User: The target is Increased recombination centers protein 6 from Kluyveromyces lactis.

Target sequence: MDNHKVLILLPESLEIQEHIAFISTIFQKQYDETESIARDVQWKTKYYETTLDLYIDTYDVLQEWVNDFVSDECKELRDVISGIIFVFKDEDHKPPVECLKNLIDERIEDFTAKFFIGCYFNENVIEEDELYELNSDLLVQNFEIVNWFDKPDPSMDKVGSERIKEIIDVHPWLSHPETLKKNQGQINISPIDLDSFMTKLEQAKERYQTFDDSKEAELFIEKIIDELSDMIV

Starting minibinder: MTEEEKKELEEAKKAFKELRKEAYPQRNVTKKTNEDFMNLFRSIIKLIREFGRLGDREAVKEAFNLLEIHARKYLGYLPIKAGEANQ

Structure prediction before any mutation:
Amino acid sequence: MDNHKVLILLPESLEIQEHIAFISTIFQKQYDETESIARDVQWKTKYYETTLDLYIDTYDVLQEWVNDFVSDECKELRDVISGIIFVFKDEDHKPPVECLKNLIDERIEDFTAKFFIGCYFNENVIEEDELYELNSDLLVQNFEIVNWFDKPDPSMDKVGSERIKEIIDVHPWLSHPETLKKNQGQINISPIDLDSFMTKLEQAKERYQTFDDSKEAELFIEKIIDELSDMIV
Amino acid sequence: MTEEEKKELEEAKKAFKELRKEAYPQRNVTKKTNEDFMNLFRSIIKLIREFGRLGDREAVKEAFNLLEIHARKYLGYLPIKAGEANQ
């Protein structure tokens, strides 16, 4: 069975020691800068263990990297990755966030099954209220911006590297309910039949996009919503 | 679209925005209960129905995506919840 794959994109504007520190802080792996893939990285939590391969790439101009990544030559990579960590330090965070948002929306076909993390590597952190608004908007793409240099606060959830680790910890590495059931034991403690629910949801999403007629689409939504609602006790 | 329907759509979009703020993982990632997830699913489903009735196809797609994302997150949380009960 192939290891799960995580793509890590680092800006050339960071020094190599910062690249090494980032990888070791998140993954506890001594990064060899001469290699583009760190293989067999153990990811252990209290509840499960898995094995990751880290695909590590650098960029000078983000849009140029994105243009290469969306090419046909990278289709296999786009299809097999479980998630992407984009590191960026631009003084204005908005253009790179918009660039990455568009990448996910337009070119990553199964993005709801993947995680996307924008690690803002700048001591001038995105202000808390702005970050909250931004991440609430990005949530429909499974995308989250994290300030690397946020300071812990007793009233806050995890921040910085600990938040990045938390996103990876809770990622459903097995994207198919049947596979999760096999590897994580029985899910009878769930109040719903998640396997049936996810299957119906995925089918509904695909089918809804095929309707040309607004009335047919509306009737379909009404029917499928009744069915999904009935599955939630 | 009537003026009443436009107002209803704006209210539904506001509700969807507030729901995403409540669902944002920073506040609740490791502390959600099964009932928190079920209530979230019910809320998203209600919005899908409203957006579908009002004919906003893009809003329907976004709400389906949010539902799928959180159903997948819930699958990822089940082992953690089972482990906590056994600890």
């Amino acid at each position: 069975m192939d290891n799960h794959k995580v793509l890590i994109l680092l800006p050339e504007s960071l020094e190599i020691q910062e690249h090494i520190a980032f990888i070791s802080t998140i993954f506890q792996k001594q990064y060899d800068e001469t290699e583009s893939i760190a293989r067999d990285v153990q990811w252990k939590t209290k509840y499960y263990e898995t094995t990751l391969d880290l695909y590590i790439d650098t960029y000078d101009v983000l849009q140029e990297w994105v243009n290469d990544f969306v090419s046909d030559e990278c289709k296999e990579l786009r299809d097999v990755i479980s998630g992407i960590i984009f590191v960026f330090k631009d003084e204005d965070h908005k253009p790179p966030v918009e660039c990455l948002k568009n990448l996910i929306d337009e070119r990553i076909e199964d993005f709801t099954a993947k995680f996307f993390i924008g690690c803002y590597f700048n001591e001038n952190v995105i202000e808390e209220d702005e970050l909250y608004e931004l991440n609430s908007d990005l949530l429909v793409q499974n995308f989250e911006i994290v300030n690397w240099f946020d300071k812990p606060d007793p009233s806050m959830d995890k921040v910085g590297s600990e938040r990045i680790k938390e996103i990876i910890d809770v990622h459903p590495w097995l994207s198919h309910p049947e596979t999760l059931k096999k590897n994580q034991g029985q899910i009878n403690i769930s109040p719903i039949d998640l396997d049936s629910f996810m299957t119906k949801l995925e089918q509904a999403k695909e089918r809804y996009q095929t309707f040309d007629d607004s009335k047919e689409a509306e009737l379909f939504i009404e029917k499928i919503i009744d069915e999904l609602s009935d599955m939630i006790v | 679209m009537t003026e009443e329907e436009k107002k209803e759509l704006e209210e539904a979009k506001k509700a969807f925005k507030e729901l995403r703020k409540e669902a944002y993982p920073q506040r609740n990632v490791t502390k959600k209960t099964n009932e928190d997830f079920m209530n979230l699913f019910r809320s998203i489903i209600k919005l899908i129905r409203e957006f579908g009735r009002l004919g906003d196809r893009e809003a329907v797609k976004e709400a389906f995506n949010l539902l799928e994302i959180h159903a997948r997150k819930y699958l990822g949380y089940l082992p953690i919840k089972a482990g906590e009960a056994n600890q």

Every structure and effect here comes from comparing computed predictions, not from measurement.

What happens on mutating binder arginine 49 to lysine and arginine 72 to tyrosine?

Advisor: Arg49 forms salt bridges with target Glu222 and Asp226, and Arg72 with target Glu202. The variant ranks level with the parent sequence, which stays. Lys49 keeps only the Asp226 bridge, while Tyr72 hydrogen-bonds to Glu202 and adds packing against target Thr112 and Pro172, perhaps offsetting the lost charge pairs.

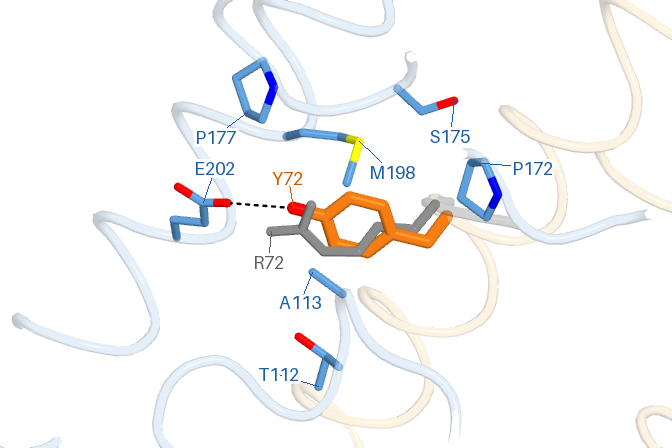
Arginine 72 to tyrosine near target Pro172 and Glu202, with the old side chain gray, the new orange and target residues blue. The close-ups each come from a single predicted structure, whose polar contacts are dashed; some don't hold up in repeat predictions, and the text doesn't count them.

User: What about binder isoleucine 69 to valine?

Advisor: Ile69 rests against target Thr112, Val140, Gln141 and Asn142. The predicted effect is neutral. Valine retains only Thr112 and Asn142, suggesting the extra methyl group is dispensable.

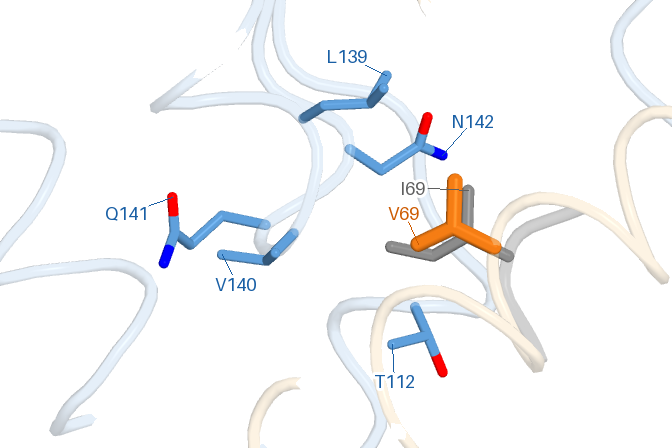
Isoleucine 69 to valine, beside target Thr112 and Asn142.

User: And binder asparagine 65 to aspartate?

Advisor: Asn65 hydrogen-bonds to target Lys205. The ranking hardly moves. Aspartate makes that link a salt bridge, which apparently adds little.

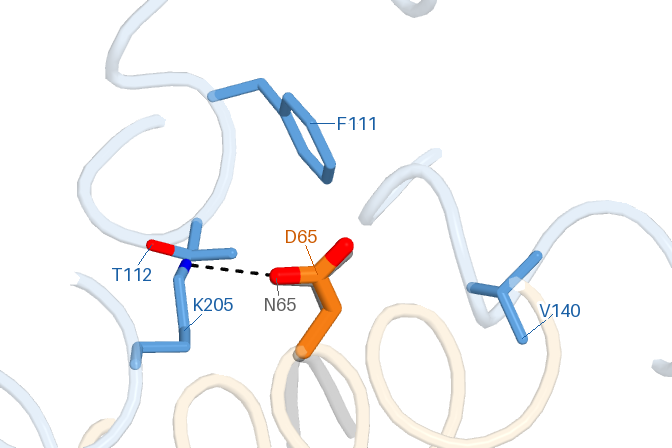
Asparagine 65 to aspartate, near target Lys205.

User: Binder proline 25 to glycine, with arginine 27 to proline?

Advisor: In the first helix, Pro25 has no consistent partner and Arg27 grazes target Asp157. Neither gain nor loss is predicted. Both replacements only brush the target, which may explain the indifference.

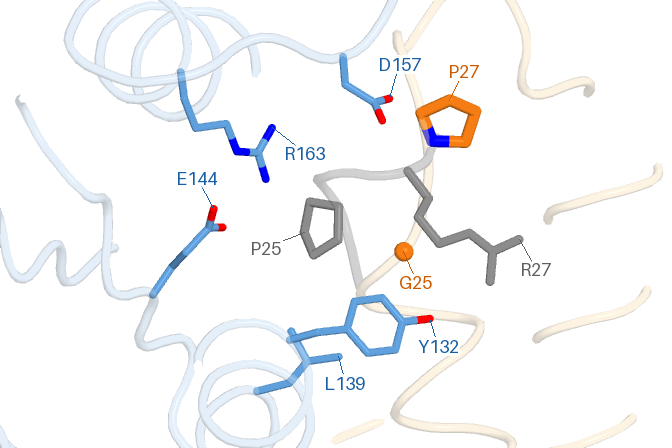
Proline 25 to glycine and arginine 27 to proline, near target Tyr132 and Asp157.

User: How about binder methionine 38 to leucine and leucine 67 to tyrosine?

Advisor: Met38 lies against target Pro191, Ile192 and Ile232, and Leu67 against target Phe197 and Leu201. This variant ranks lower. Leu38 scarcely reaches Ile232, while Tyr67 keeps leucine's partners. Lost packing or a bulky, more polar ring among hydrophobic residues could be responsible.

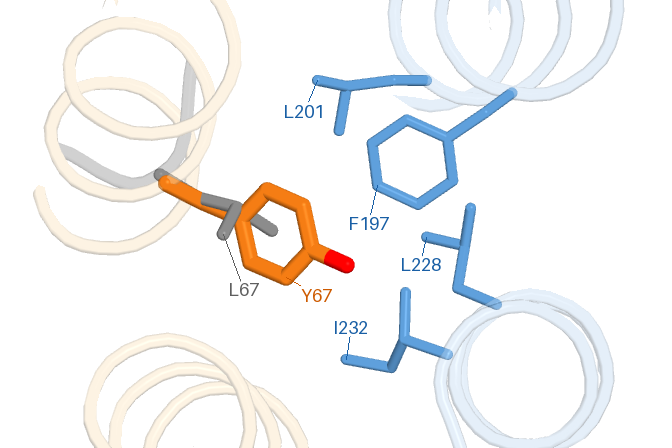
Leucine 67 to tyrosine, beside target Phe197 and Leu201.

User: What does binder proline 79 to isoleucine do?

Advisor: Pro79, in the third helix, touches target Gln184. The result is a predicted gain, and this becomes the parent sequence. Ile79 only skims target Tyr47, Tyr48, Thr179 and Leu180, but binder Leu75 and Ile80 pick up target Pro172 and Val170, respectively. Removing proline probably lets the helix sit better.

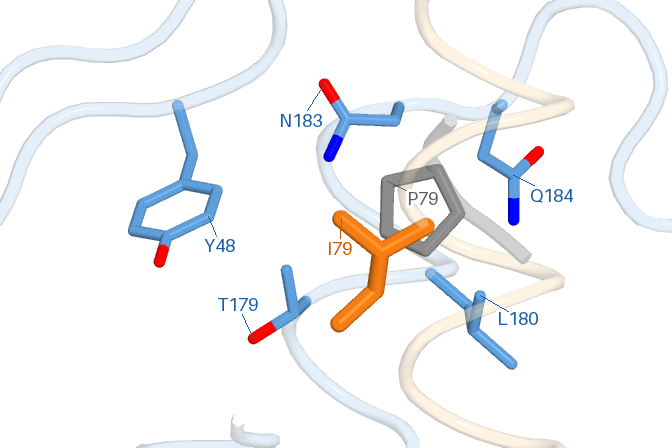
Proline 79 to isoleucine, near target Tyr48, Leu180 and Gln184.

User: Binder phenylalanine 16 to leucine, plus glutamate 68 to threonine?

Advisor: Phe16 grazes target Val140, while Glu68 contacts target Thr112 and Leu201 and pairs with Lys205. The predicted loss is large. Leu16 has no lasting contact, and Thr68 hydrogen-bonds to target Glu202 and Lys205 without a salt bridge. The missing charge may matter, although neither mutation is tested alone.

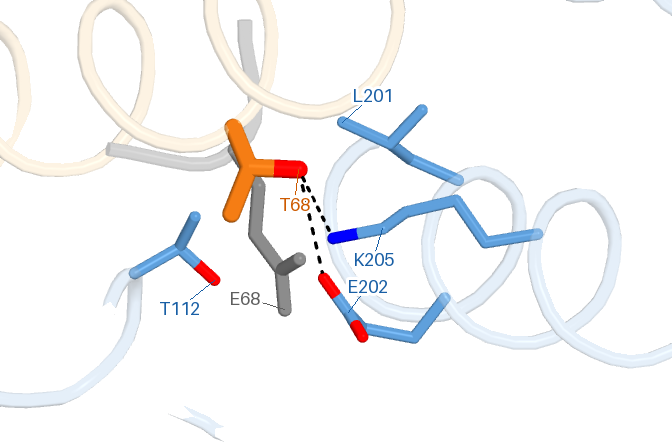
Glutamate 68 to threonine, beside target Thr112, Glu202 and Lys205.

User: What if the binder takes arginine 20 to lysine, arginine 49 to lysine, alanine 71 to leucine and arginine 72 to tyrosine?

Advisor: Arg20 pairs with target Asp137, and Arg49 with target Glu222 and Asp226. Ala71 touches target Phe197, and Arg72 target Ala113 and Met198. The ranking is essentially unchanged. The lysines give up the Asp137 and Glu222 bridges, while Leu71 reaches Met198 and Tyr72 spreads onto target Pro172 and Leu174, possibly compensating.

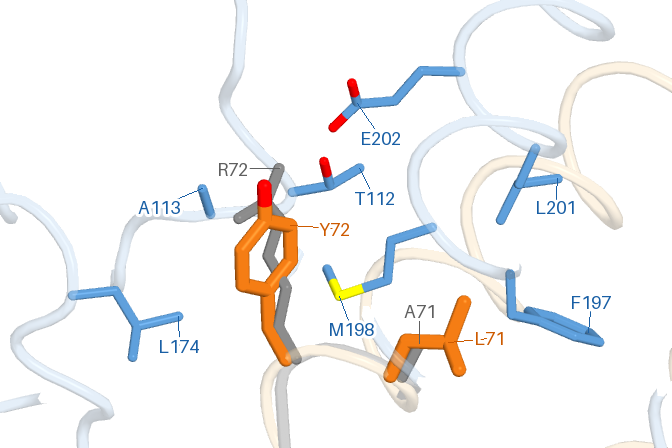
Alanine 71 to leucine and arginine 72 to tyrosine, near target Leu174, Phe197 and Met198.

User: And binder glycine 76 to alanine with isoleucine 79 to lysine?

Advisor: Gly76 lightly touches target Val170 and Pro172, and Ile79 skims the patch around target Tyr48. The predicted effect is slightly negative. Ala76 settles against Pro172, and Lys79 against target Tyr48 and Leu174, so the new contacts do not explain the drop.

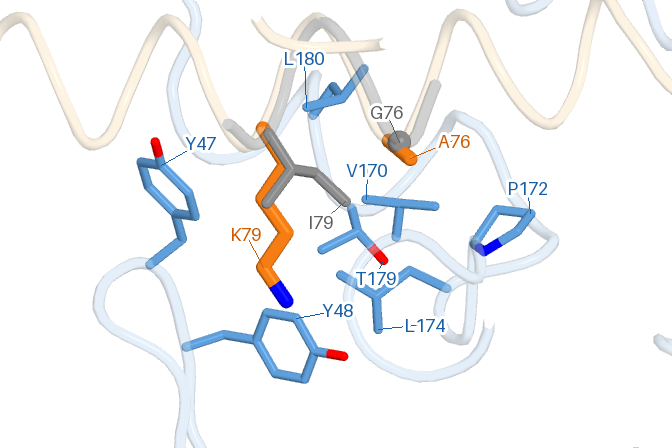
Glycine 76 to alanine and isoleucine 79 to lysine, near target Tyr48, Pro172 and Leu174.

User: Binder tyrosine 24 to glutamine, arginine 27 to aspartate, isoleucine 48 to tyrosine and leucine 78 to methionine?

Advisor: Tyr24 lies against target Tyr132, Asn135 and Glu144, the last also pairing with binder Arg27. Ile48 meets target Ile221 and Ile225, and Leu78 target Leu180 and Ser190. The variant ranks far lower. Tyr48 and Met78 keep those partners, but Gln24 and Asp27 both lose Glu144. Removing the ring and salt bridge is a plausible cause, though any of the four mutations could contribute.

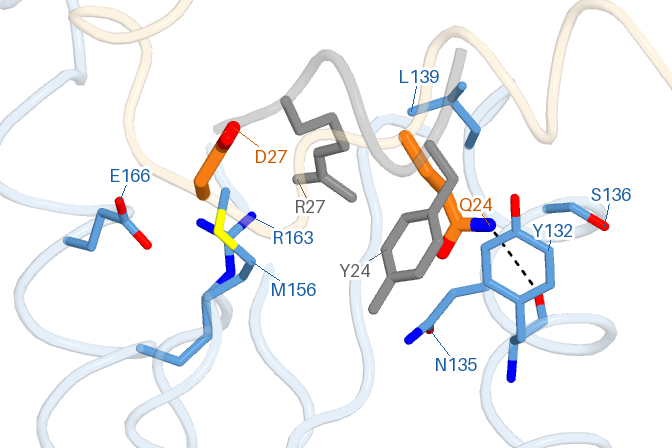
Tyrosine 24 to glutamine and arginine 27 to aspartate, near target Tyr132, Asn135 and Arg163.

User: How do binder arginine 42 to tyrosine and asparagine 86 to threonine fare?

Advisor: Arg42 touches target Ile232 and hydrogen-bonds to the Val233 backbone, while Asn86 brushes target Asn183. There is a slight predicted loss. Tyr42 bonds to the Ile232 backbone instead, and Thr86 rests on Asn183. Binder Met38 loses target Ile192 and Ile232, which may be the cost.

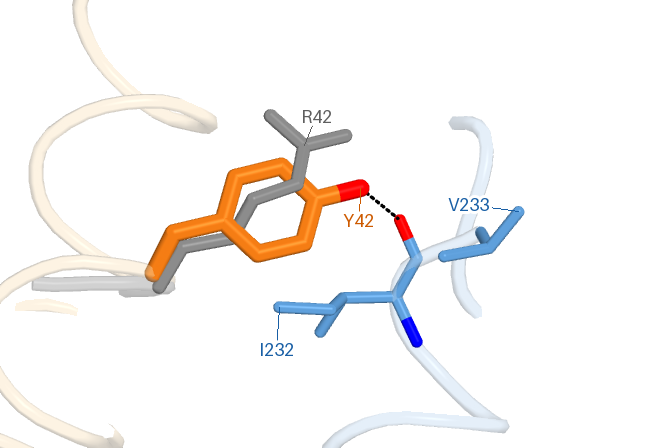
Arginine 42 to tyrosine, beside target Ile232 and Val233.

User: What about binder isoleucine 79 to glutamine?

Advisor: Ile79 has only glancing contacts, including target Tyr48 and Leu180. The variant ties with the parent sequence, so isoleucine stays. Gln79 hydrogen-bonds to the backbone of target His171 and Trp173, perhaps balanced by contacts lost elsewhere.

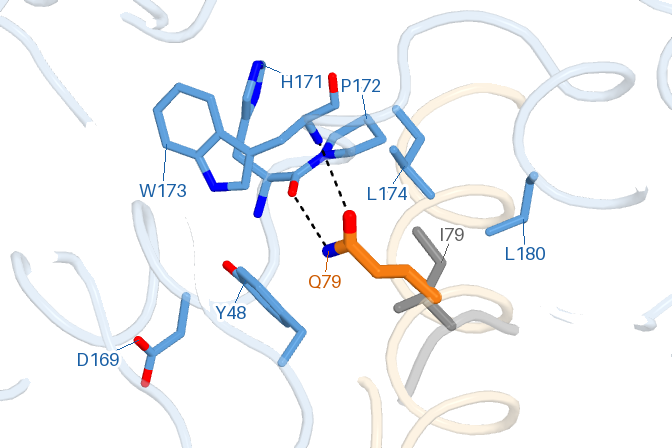
Isoleucine 79 to glutamine, near target His171 and Trp173.

User: And binder isoleucine 45 to methionine, glutamate 68 to aspartate, isoleucine 69 to valine and isoleucine 79 to glutamine together?

Advisor: Ile45 sits against target Phe197, Ile225 and Leu228. Glu68 pairs with target Lys205, Ile69 touches target Thr112, Val140 and Asn142, and Ile79 skims target Tyr48. This ranks slightly higher and becomes the parent sequence. Met45 adds target Ser229, Asp68 keeps the bridge, Val69 drops Val140, and Gln79 hydrogen-bonds along the target loop from His171 to Ser175. Valine and glutamine are each neutral alone, so the benefit may lie in the other two or in the combination.

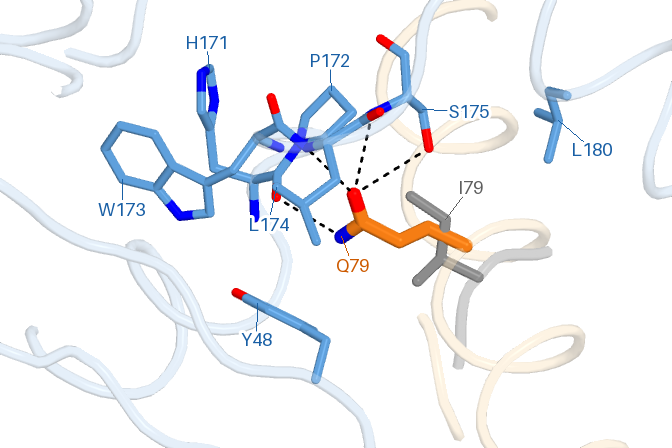
Isoleucine 79 to glutamine, beside target His171, Trp173, Leu174 and Ser175.

User: Binder methionine 38 to tryptophan, asparagine 65 to serine, arginine 72 to tyrosine and glutamine 79 to methionine?

Advisor: Met38 touches target Pro191, Ile192 and Ile232, and Arg72 target Ala113 and Met198. Asn65 hydrogen-bonds to target Lys205, and Gln79 to the target's His171 loop. The predicted effect is negligible. Ser65 and Met79 forfeit those bonds, while Trp38 shifts toward target Ile189, keeping Ile232, and Tyr72 adds target Thr112 and Pro172. Aromatic packing may make up the difference.

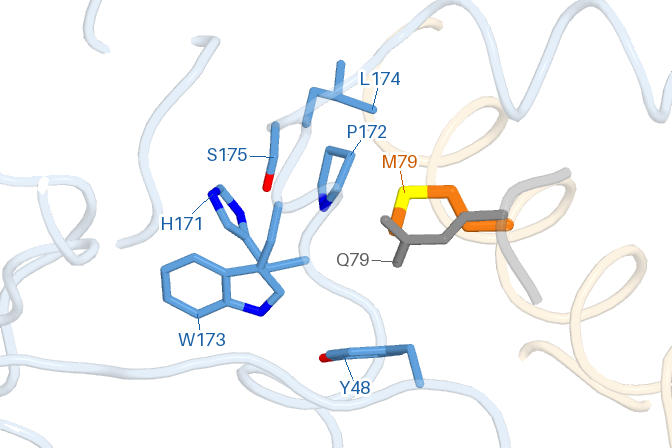
Glutamine 79 to methionine, near target Pro172 and Leu174.

User: What about binder alanine 23 to leucine and proline 25 to glycine?

Advisor: Ala23 just reaches target Leu139, and Pro25 leans on target Tyr132. A slight predicted gain makes this the parent sequence. Leu23 packs against Leu139, and the Gly25 backbone hydrogen-bonds to Tyr132. Either the added hydrophobic contact or the freer backbone could help.

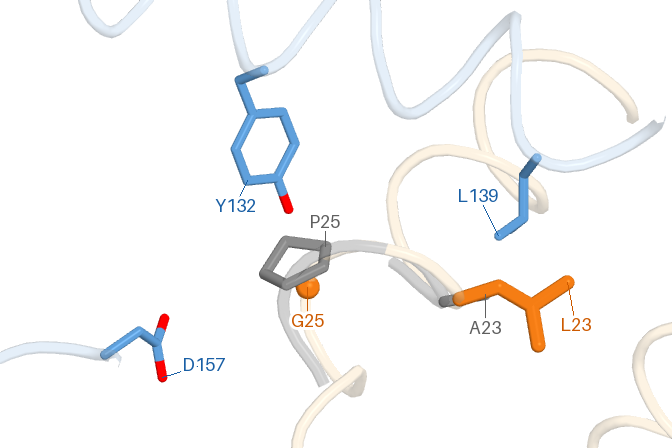
Alanine 23 to leucine and proline 25 to glycine, beside target Tyr132 and Leu139.

User: Which design ranks highest overall?

Advisor: That last variant, which ranks far higher than the start and has a confidently predicted interface. It carries Leu23, Gly25, Met45, Asp68, Val69 and Gln79.

Its sequence: MTEEEKKELEEAKKAFKELRKELYGQRNVTKKTNEDFMNLFRSIMKLIREFGRLGDREAVKEAFNLLDVHARKYLGYLQIKAGEANQ

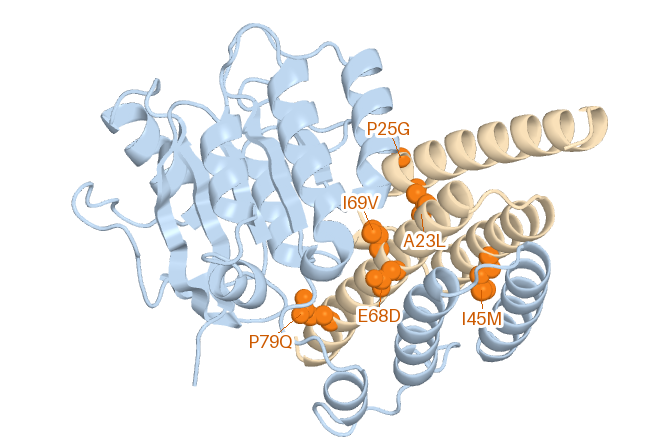
The final complex, with the target pale blue, the binder pale orange and side chains differing from the start as orange spheres.

User: What does this target want from a binder?

Advisor: The predictions favor a hydrophobic face, with binder Met38, Phe41, Met45, Ile48, Phe64 and Leu67 covering the target surface around Phe197, Leu201, Ile225 and Ile232. They also favor an acidic binder residue at 68 facing target Lys205, and binder Leu23 and aromatic Tyr24 against target Leu139 and Tyr132. At binder position 79, isoleucine outranks proline and glutamine does about as well as isoleucine, while 49, 65, 69 and 72 tolerate the substitutions tried.

Besides proline at 79, the main things to avoid in the binder appear to be removing the charge at 68, shrinking Phe16 or Tyr24, reversing the charge at 27, shortening Met38 and placing tyrosine at 48 or 67. Those warnings come from combined mutations, so each remains an inference.